The target is a secretion protein from Vibrio.

Target sequence: MFKKILICLLPAMLTACSSTQQAWQQQDSKEAIYQKTNNHAQLVTLYKQQLQQSDDAQVREKLAQSYLSLGDAESALFYIKPLTNKSAASVDTLLIQAQAYGELAQYPAAINSAKAALTLEETNAEAENLLGTYYGYNYQYDLARRYFERSREHFFDGVTVNNNLAVLDIAEGQYKQAIQRLLPLYKNGQADEQVMANLTLSMAKEGQYEFVKQVLSEKYSNHQIDNIYRALRGYDPLKAKQKKRALTEVSRES

Starting binder: MGYFKPEFQKKILKKIAKNFLKNLEKERKERKKYGGDDDDDEYDEYETKEYKKFFNLFAKFLE

A model of the two together, with the target as the first chain:
Amino acid sequence: MFKKILICLLPAMLTACSSTQQAWQQQDSKEAIYQKTNNHAQLVTLYKQQLQQSDDAQVREKLAQSYLSLGDAESALFYIKPLTNKSAASVDTLLIQAQAYGELAQYPAAINSAKAALTLEETNAEAENLLGTYYGYNYQYDLARRYFERSREHFFDGVTVNNNLAVLDIAEGQYKQAIQRLLPLYKNGQADEQVMANLTLSMAKEGQYEFVKQVLSEKYSNHQIDNIYRALRGYDPLKAKQKKRALTEVSRES
Amino acid sequence: MGYFKPEFQKKILKKIAKNFLKNLEKERKERKKYGGDDDDDEYDEYETKEYKKFFNLFAKFLE
Repeated sequence: MFKKILICLLPAMLTACSSTQQAWQQQDSKEAIYQKTNNHAQLVTLYKQQLQQSDDAQVREKLAQSYLSLGDAESALFYIKPLTNKSAASVDTLLIQAQAYGELAQYPAAINSAKAALTLEETNAEAENLLGTYYGYNYQYDLARRYFERSREHFFDGVTVNNNLAVLDIAEGQYKQAIQRLLPLYKNGQADEQVMANLTLSMAKEGQYEFVKQVLSEKYSNHQIDNIYRALRGYDPLKAKQKKRALTEVSRES
Repeated sequence: MGYFKPEFQKKILKKIAKNFLKNLEKERKERKKYGGDDDDDEYDEYETKEYKKFFNLFAKFLE
């Protein structure tokens, strides 16, 4: 009797193990597809289903990251809250928390979370780049530059860091320095639209009309380009001569 | 990606535009102070509108 019961149960156990392995492989395949296609809404659905079966810290982090990608920072914070209540929050959890606070424009909290990540991993280039952006949003440009430079020293994406440094250069009127950072990216075929816009603005400020005309010719007429350039340049040699002449005439009459 | 948000970059462009227009207005006041008796107020207003228009046209390039 006992041997017949064990023989009947073995086929069911083997079938259950095979079905579990196949379901595990299907979930991994769905995740990979959704990640590759940037389907964050389906990733949220997938990770919430996994979380209902088992509370897993890595699944909470992936879910929160998916919510951040959808622009839902409040949901991201909600799902990582149990992980941040522990005394040993991971670097990844703290970076998700920093990004969520940053999306909510809560920059002091975002800075604190990113600094906590640096306490655990002193050379984390992502945390350093995030700190650079948060200090920049707070108009603390000297601190922002220092953290961007640290991020670059720790091998963060060079296009990203150089563009962020150029944005600070532009904000402080250092257009030649912005060109020095961005022009090599353009020459190497690495300039995206944000890099091109910042480079074009800086070139206009530095009087590089031919560059500005070349870049804008695909979108605008010559008349539009000339007027855009004048507006960005903020200098008109003819008006400067007229201004100088007018001031000279006033001095002679005074 | 890790860039500054486009909204922040647009704020910087708007500040550049504002500072330029402020300096332009200072130059207009100095012209008027030293013998600029003119009907240029309509031209000055037109010129200001044109600069704002072309700053905004470039701002769309940031997209």

Every structure and every statement about binding here comes from computational prediction, not measurement.

The binder is altered by F54L+F58Y, and its predicted grip on the target loosens. In the starting design, our reference, these helix 2 phenylalanines lie against target helices: F54 on Q224, N227 and I228, and F58 among A197, T200, L201, I228 and L232. L54 touches only N227 and A231, while Y58 hydrogen-bonds to the A197 backbone but gives up T200 and I228. The new bond probably cannot repay the lost nonpolar contact.

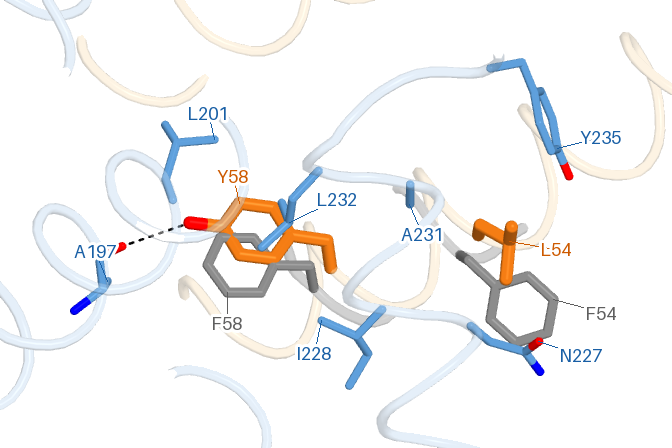
F58Y and F54L near target A197, L201, I228 and L232, with old side chains gray, new ones orange and target residues blue. Each close-up shows one of several predicted models, with close polar atoms joined by dashes; the text counts only contacts that most of the models share.

The binder bearing Y3F+I16V+E63S is predicted to stick less well than the reference. Y3, in the binder's N-terminal loop, rests against target T160, N163, D192 and Q194 and hydrogen-bonds to D192. Phenylalanine lacks the hydroxyl and loses D192 altogether. Binder positions 16 and 63 only graze the target before and after, so the missing bond is the likeliest cause.

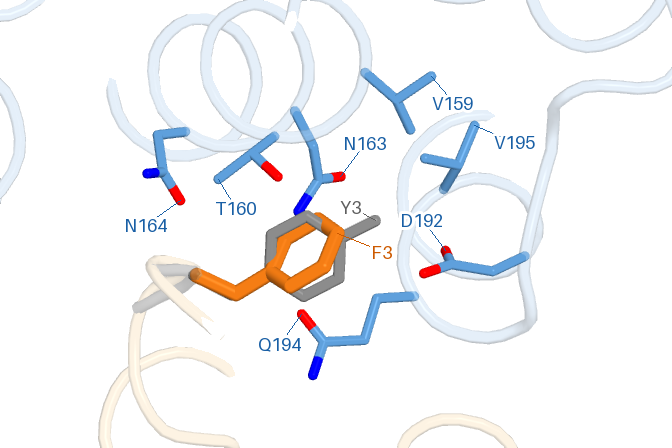
Y3F with target T160, N163, D192 and Q194.

F4V+K5N+F54H versus the reference: much weaker in the prediction, with no reliable bound arrangement. The binder's F4 normally sits among target T133, G136, Y137, F148, V167 and L168, with its backbone bonded to N164. Its neighbor K5 lies along Y137 and bonds to the G102 backbone. Valine would underfill the F4 site, but shortening K5 and making position 54 polar could also contribute.

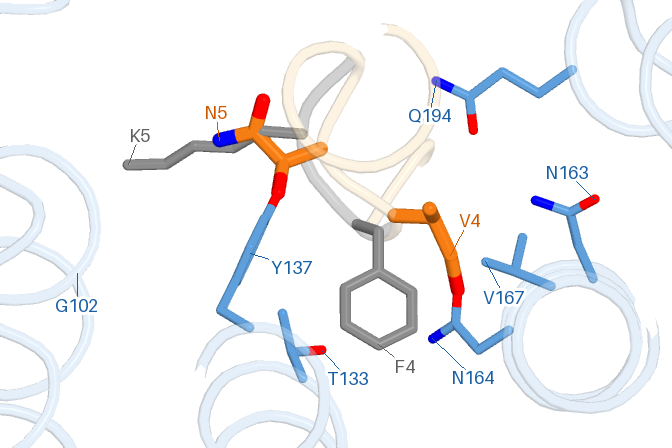
F4V and K5N with target G102, T133, Y137 and V167.

If F8L+L57V+K60S is engineered into this binder, the target is expected to find it a far looser partner. F8 in binder helix 1 covers target G136, Y137 and V167, L57 in helix 2 meets target Y220, and K60 has no lasting contact. The variant cannot be placed with confidence. Since glycine leaves the target surface open to a flat ring, losing F8 is a plausible cause, though it is not isolated.

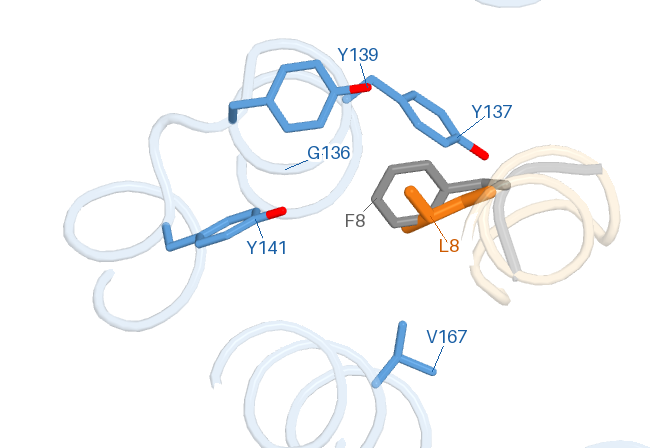
F8L with target G136, Y137 and V167.

The K5E+F58V variant is modelled as a much worse binder than the reference. E5 keeps its hold on target Y137 but loses the bond to the G102 backbone, as one would expect when a hydrogen-bond donor becomes a carboxylate. V58 reaches only L232 of the target's hydrophobic pocket, and the binder's F54 and F55 lose contact with target I228 and L232, respectively. Both ends of the interface appear to suffer.

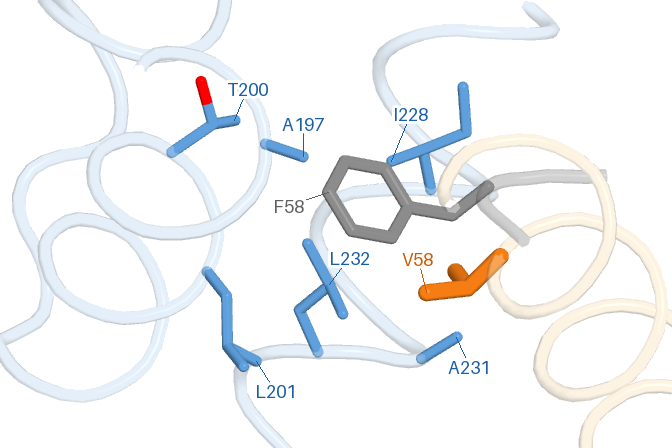
F58V with target A197, T200, L201, I228 and L232.

The E47N+F55A change seems to hurt predicted binding. Binder position 47 stays clear of the target with either residue. F55 covers target A231 and L232, which alanine cannot reach, and the binder's L57 also comes away from target Y220. I infer that F55 both buries a nonpolar patch and helps seat helix 2.

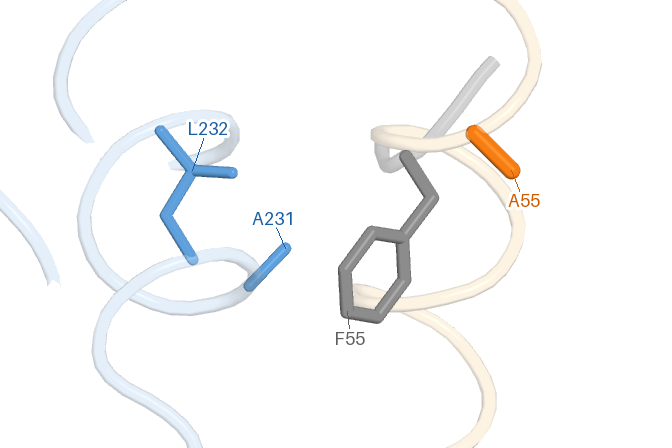
F55A with target A231 and L232.

With Y51F+L62F, the binder's computed grip tightens. F51 keeps the contact with target A231 and drops the one with R230. At the end of helix 2, F62 extends from target A197 onto N198, and the binder's F61 picks up target Y220, although L57 loses its backbone bond there. Broader aromatic coverage may explain the gain, but neither substitution can claim it alone. This variant becomes the reference.

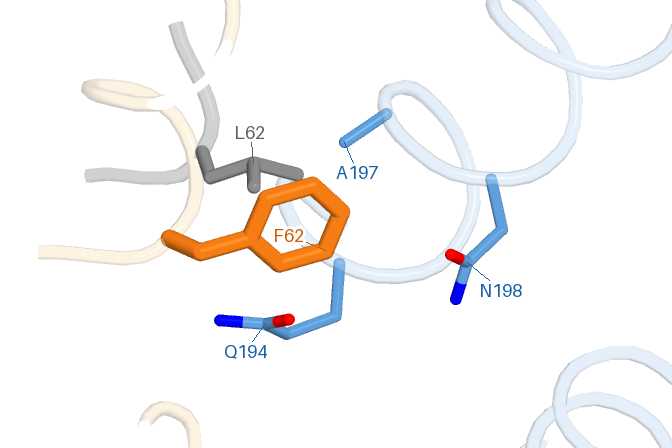
L62F with target Q194, A197 and N198.

Carrying M1K+G2K+F58W, the binder is expected to stick less well than the reference. K1 loses the backbone bond to target T160, and K2 gains a salt bridge with target E126 but loses the backbone bond to N129. W58 bonds to the target's A197 backbone while leaving L201 and I228, and the binder's Q9 lets go of target N198. The larger indole may fit the pocket poorly, though the N-terminal changes confound this.

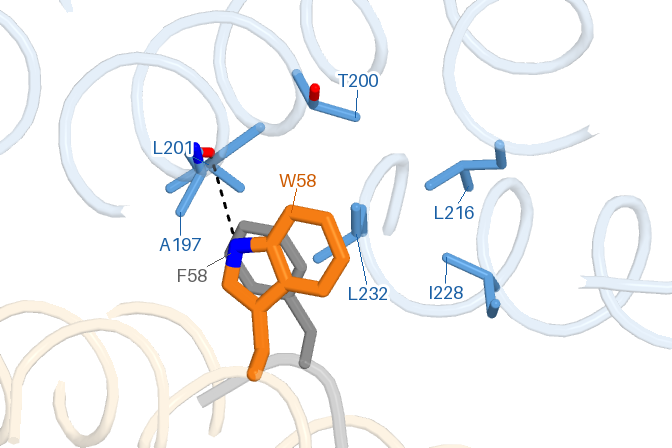
F58W with target A197, T200, L201, I228 and L232.

K5F+F62N against the reference: far weaker predicted binding, and no trustworthy placement on the target. In this reference, K5 hydrogen-bonds to target Y107 as well as the G102 backbone, and a phenyl side chain can do neither. N62 meanwhile replaces the ring over target A197 and N198 with a small amide. Either loss could be responsible.

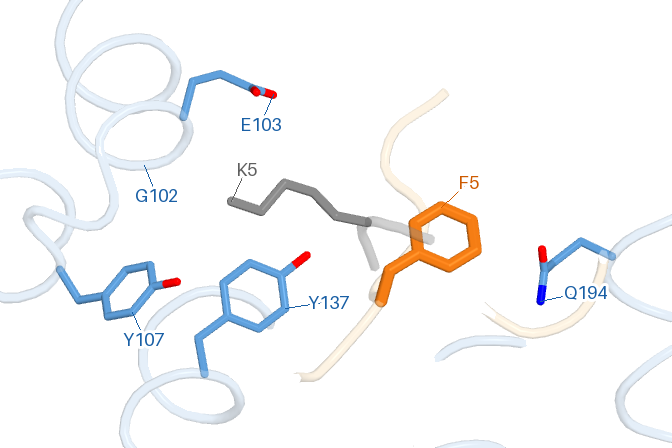
K5F with target G102, E103, Y107 and Y137.

Build in N23E+F58W+F61M, and the target should find the binder a looser partner, according to the prediction. Binder position 23 makes no stable contact either way. W58 reaches target L216 but again loses L201. F61 had spanned target A197, L216, K219 and Y220, whereas M61 touches only E193. The tryptophan may be taking over space near L216 without replacing what the F61 ring supplied.

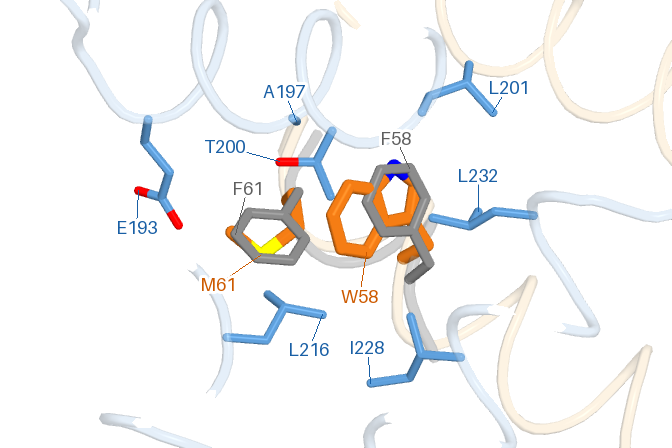
F58W and F61M with target E193, A197, L201 and L216.

The F54Y+F62L variant is computed to be about as good a binder as the reference, which stays in place. Y54 keeps target Q224, N227 and I228, so this partly polar site seems to accept a hydroxyl. L62 retreats to target A197 alone, while the binder's L57 regains its backbone bond to target Y220. Either leucine is adequate at 62 or small gains elsewhere offset its loss.

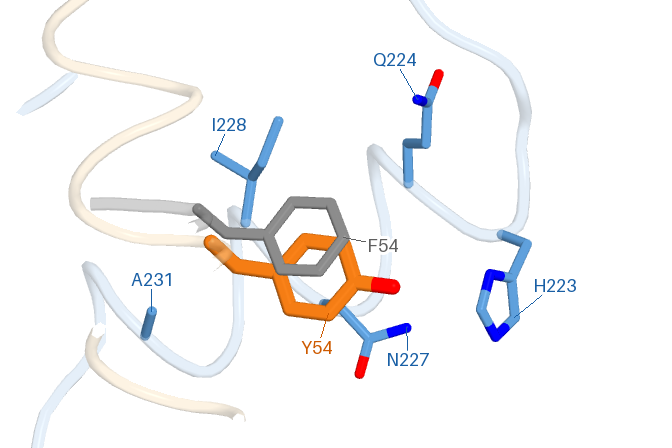
F54Y with target Q224, N227 and I228.

The M1L+F4A change seems to hurt predicted binding badly, leaving no dependable model of the complex. The binder's M1 bonds to target T160 through its backbone, which leucine could also do. Alanine at 4, however, removes the whole ring from the pocket around target T133, Y137 and F148. With the earlier valine variant, this points to F4 as an anchor.

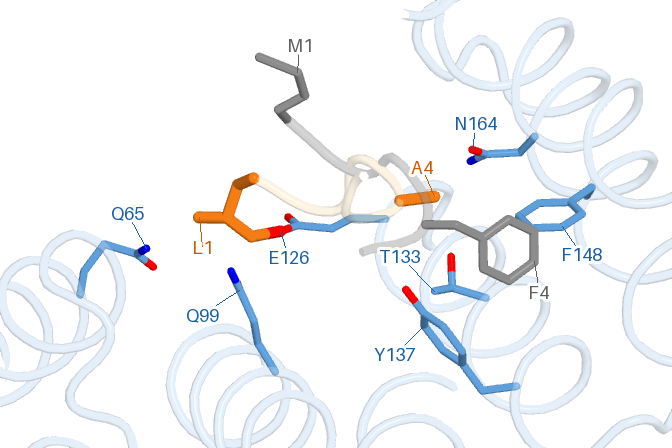
F4A and M1L with target T133, Y137, F148 and N164.

The binder is altered by G2T+K5M+F62S, and its modelled grip loosens sharply, to the point that its position is uncertain. Methionine has roughly lysine's length but lacks the amine that can bond to target G102 and Y107. Serine takes the bulk off target A197 and N198, and a branched threonine could disturb the backbone bonds from position 2 to target N129 and N164. These effects cannot be separated.

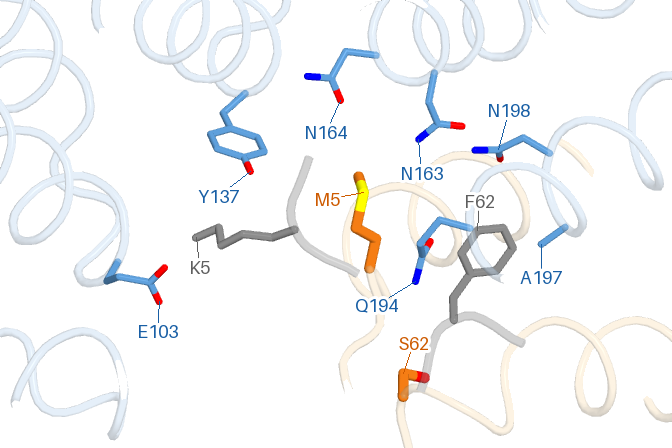
K5M and F62S with target Y137, A197 and N198, the variant overlaid on the earlier design's pose.

The binder bearing F4W+E27K+F58R is predicted to stick far worse than the reference, and no convincing complex emerges. Tryptophan may be too large for the F4 pocket. E27K turns a salt bridge with target K243 into a likely repulsion, and R58 would carry a charge in among target L201, I228 and L232. With so many liabilities, this says little about tryptophan alone.

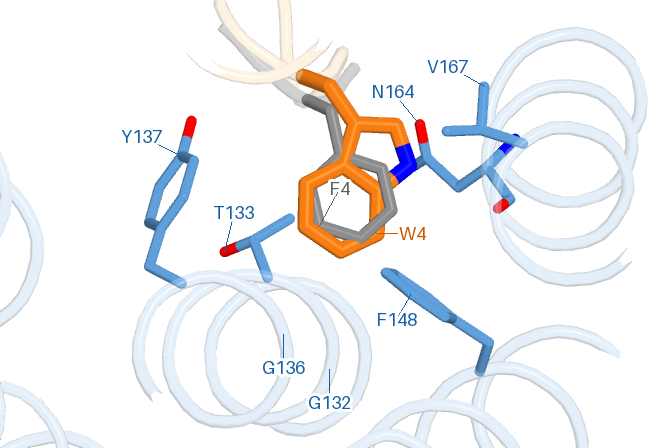
F4W with target T133, G136, Y137, F148 and V167.

K5T+Q9R+F51L versus the reference: weaker, as modelled. T5 keeps only the backbone bond to target Y137, losing G102 and Y107. R9 in helix 1 still touches target V167 but lacks glutamine's hydrogen bonds to Q194 and N198. L51 retains target A231, so the lost polar contacts at 5 and 9 look like the better explanation.

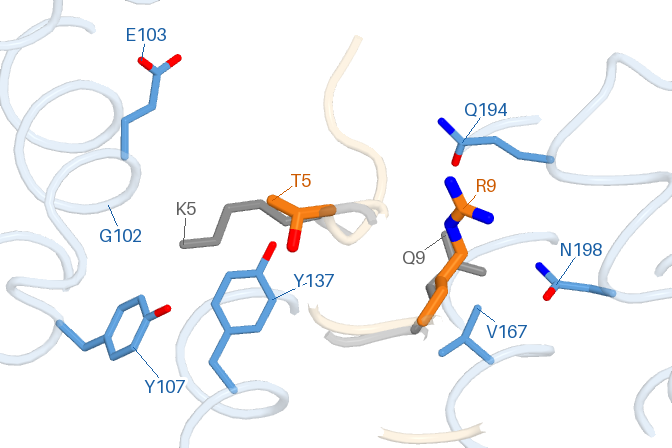
Q9R and K5T with target G102, Y107, Y137, Q194 and N198.

If G2K+K14R+E27D is introduced, the target is predicted to find the binder a tighter partner. K2 preserves the backbone bonds to target N129 and N164 and adds contact with L130, while position 14 stays off the interface. D27 exchanges the salt bridge to target K243 for a hydrogen bond to Y235 and contact with P237. The binder's F20 and L24 also settle against Y235, and its D40 pairs with target K244.

Closer seating of helix 1 on the target's Y235 loop may be the benefit, though no substitution is isolated. G2K also appeared in a weaker variant, so it guarantees nothing by itself. All three substitutions carry forward as the new reference.

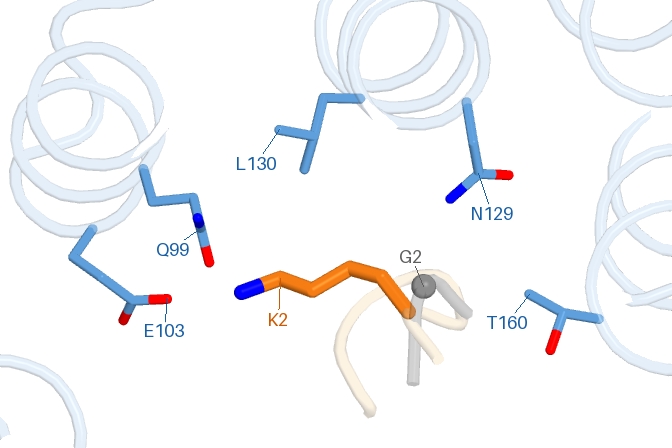
G2K with target N129, L130 and T160.

The F58W+F61M variant is a much worse binder than this reference in the prediction. W58 once more trades target L201 for L216, and M61 only brushes the surface that F61 covered. The binder's L24 and D27 also lose target Y235, suggesting that the disturbance spreads to helix 1. The pair fares poorly without N23E too, so that substitution is not needed to explain the earlier decline.

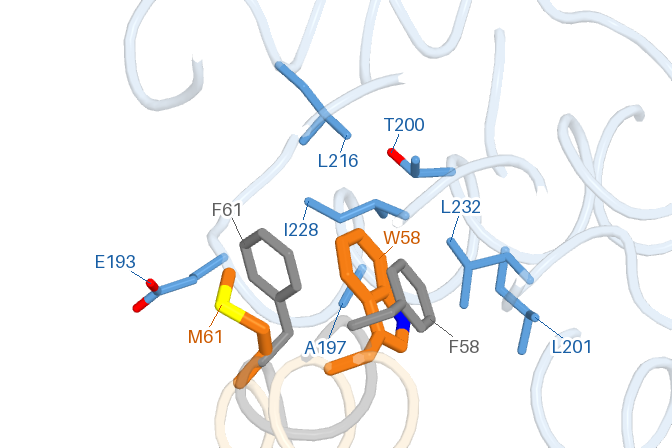
F58W and F61M with target E193, A197, L201, L216 and I228.

The L24F+F61L change seems to do little to predicted binding, and the reference is kept. F24 meets target Y235 just as leucine did. L61 retains only target K219, losing E193, A197, L216 and Y220, while the binder's E47 gains a salt bridge to target K243 and its L57 reaches Q224. These gains may compensate, but the contacts do not clearly explain the tie. A ring at 61 appears dispensable here, with F58 intact.

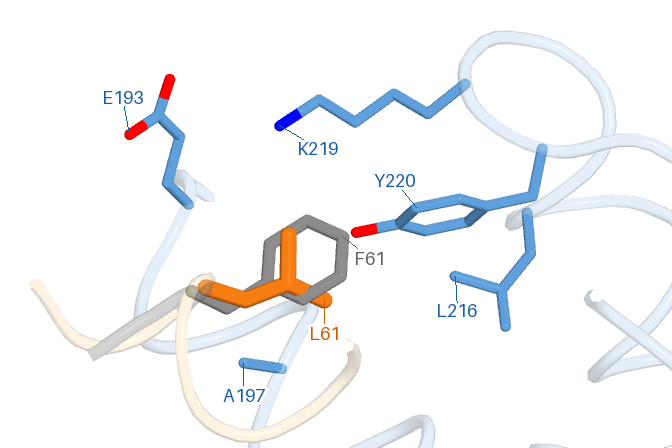
F61L with target E193, A197, L216, K219 and Y220.

The best design overall is the starting binder with G2K+K14R+E27D+Y51F+L62F. It is predicted to bind far better than the start, with a confidently modelled interface.

Final binder: MKYFKPEFQKKILRKIAKNFLKNLEKDRKERKKYGGDDDDDEYDEYETKEFKKFFNLFAKFFE

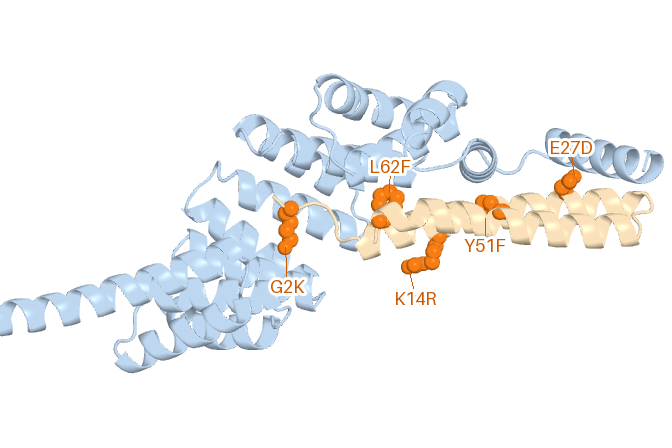
The final complex, with the target pale blue, the binder pale orange and side chains that differ from the start shown as orange spheres.

For this target, the predictions favor phenylalanines at binder positions 4 and 58, the first in the pocket by target Y137 and F148, the second among L201, I228 and L232. Every variant replacing either fares worse, though always alongside other substitutions. Around F4, they favor Y3 for its bond to target D192, K5 for its long chain and amine near target G102, F8 over target G136, and Q9 for its bond to target N198.

Along helix 2, the predictions favor F55 over target A231 and L232, phenylalanine or tyrosine at 54, and phenylalanine or leucine at 61 and 62. F51 belongs to one improved combination, and K2 and D27 to the other, in which helix 1 closes onto target Y235. The things to avoid are shrinking or enlarging the rings at 4 and 58, adding a hydroxyl or charge at 58, removing the amine at 5, and placing small polar residues at 62.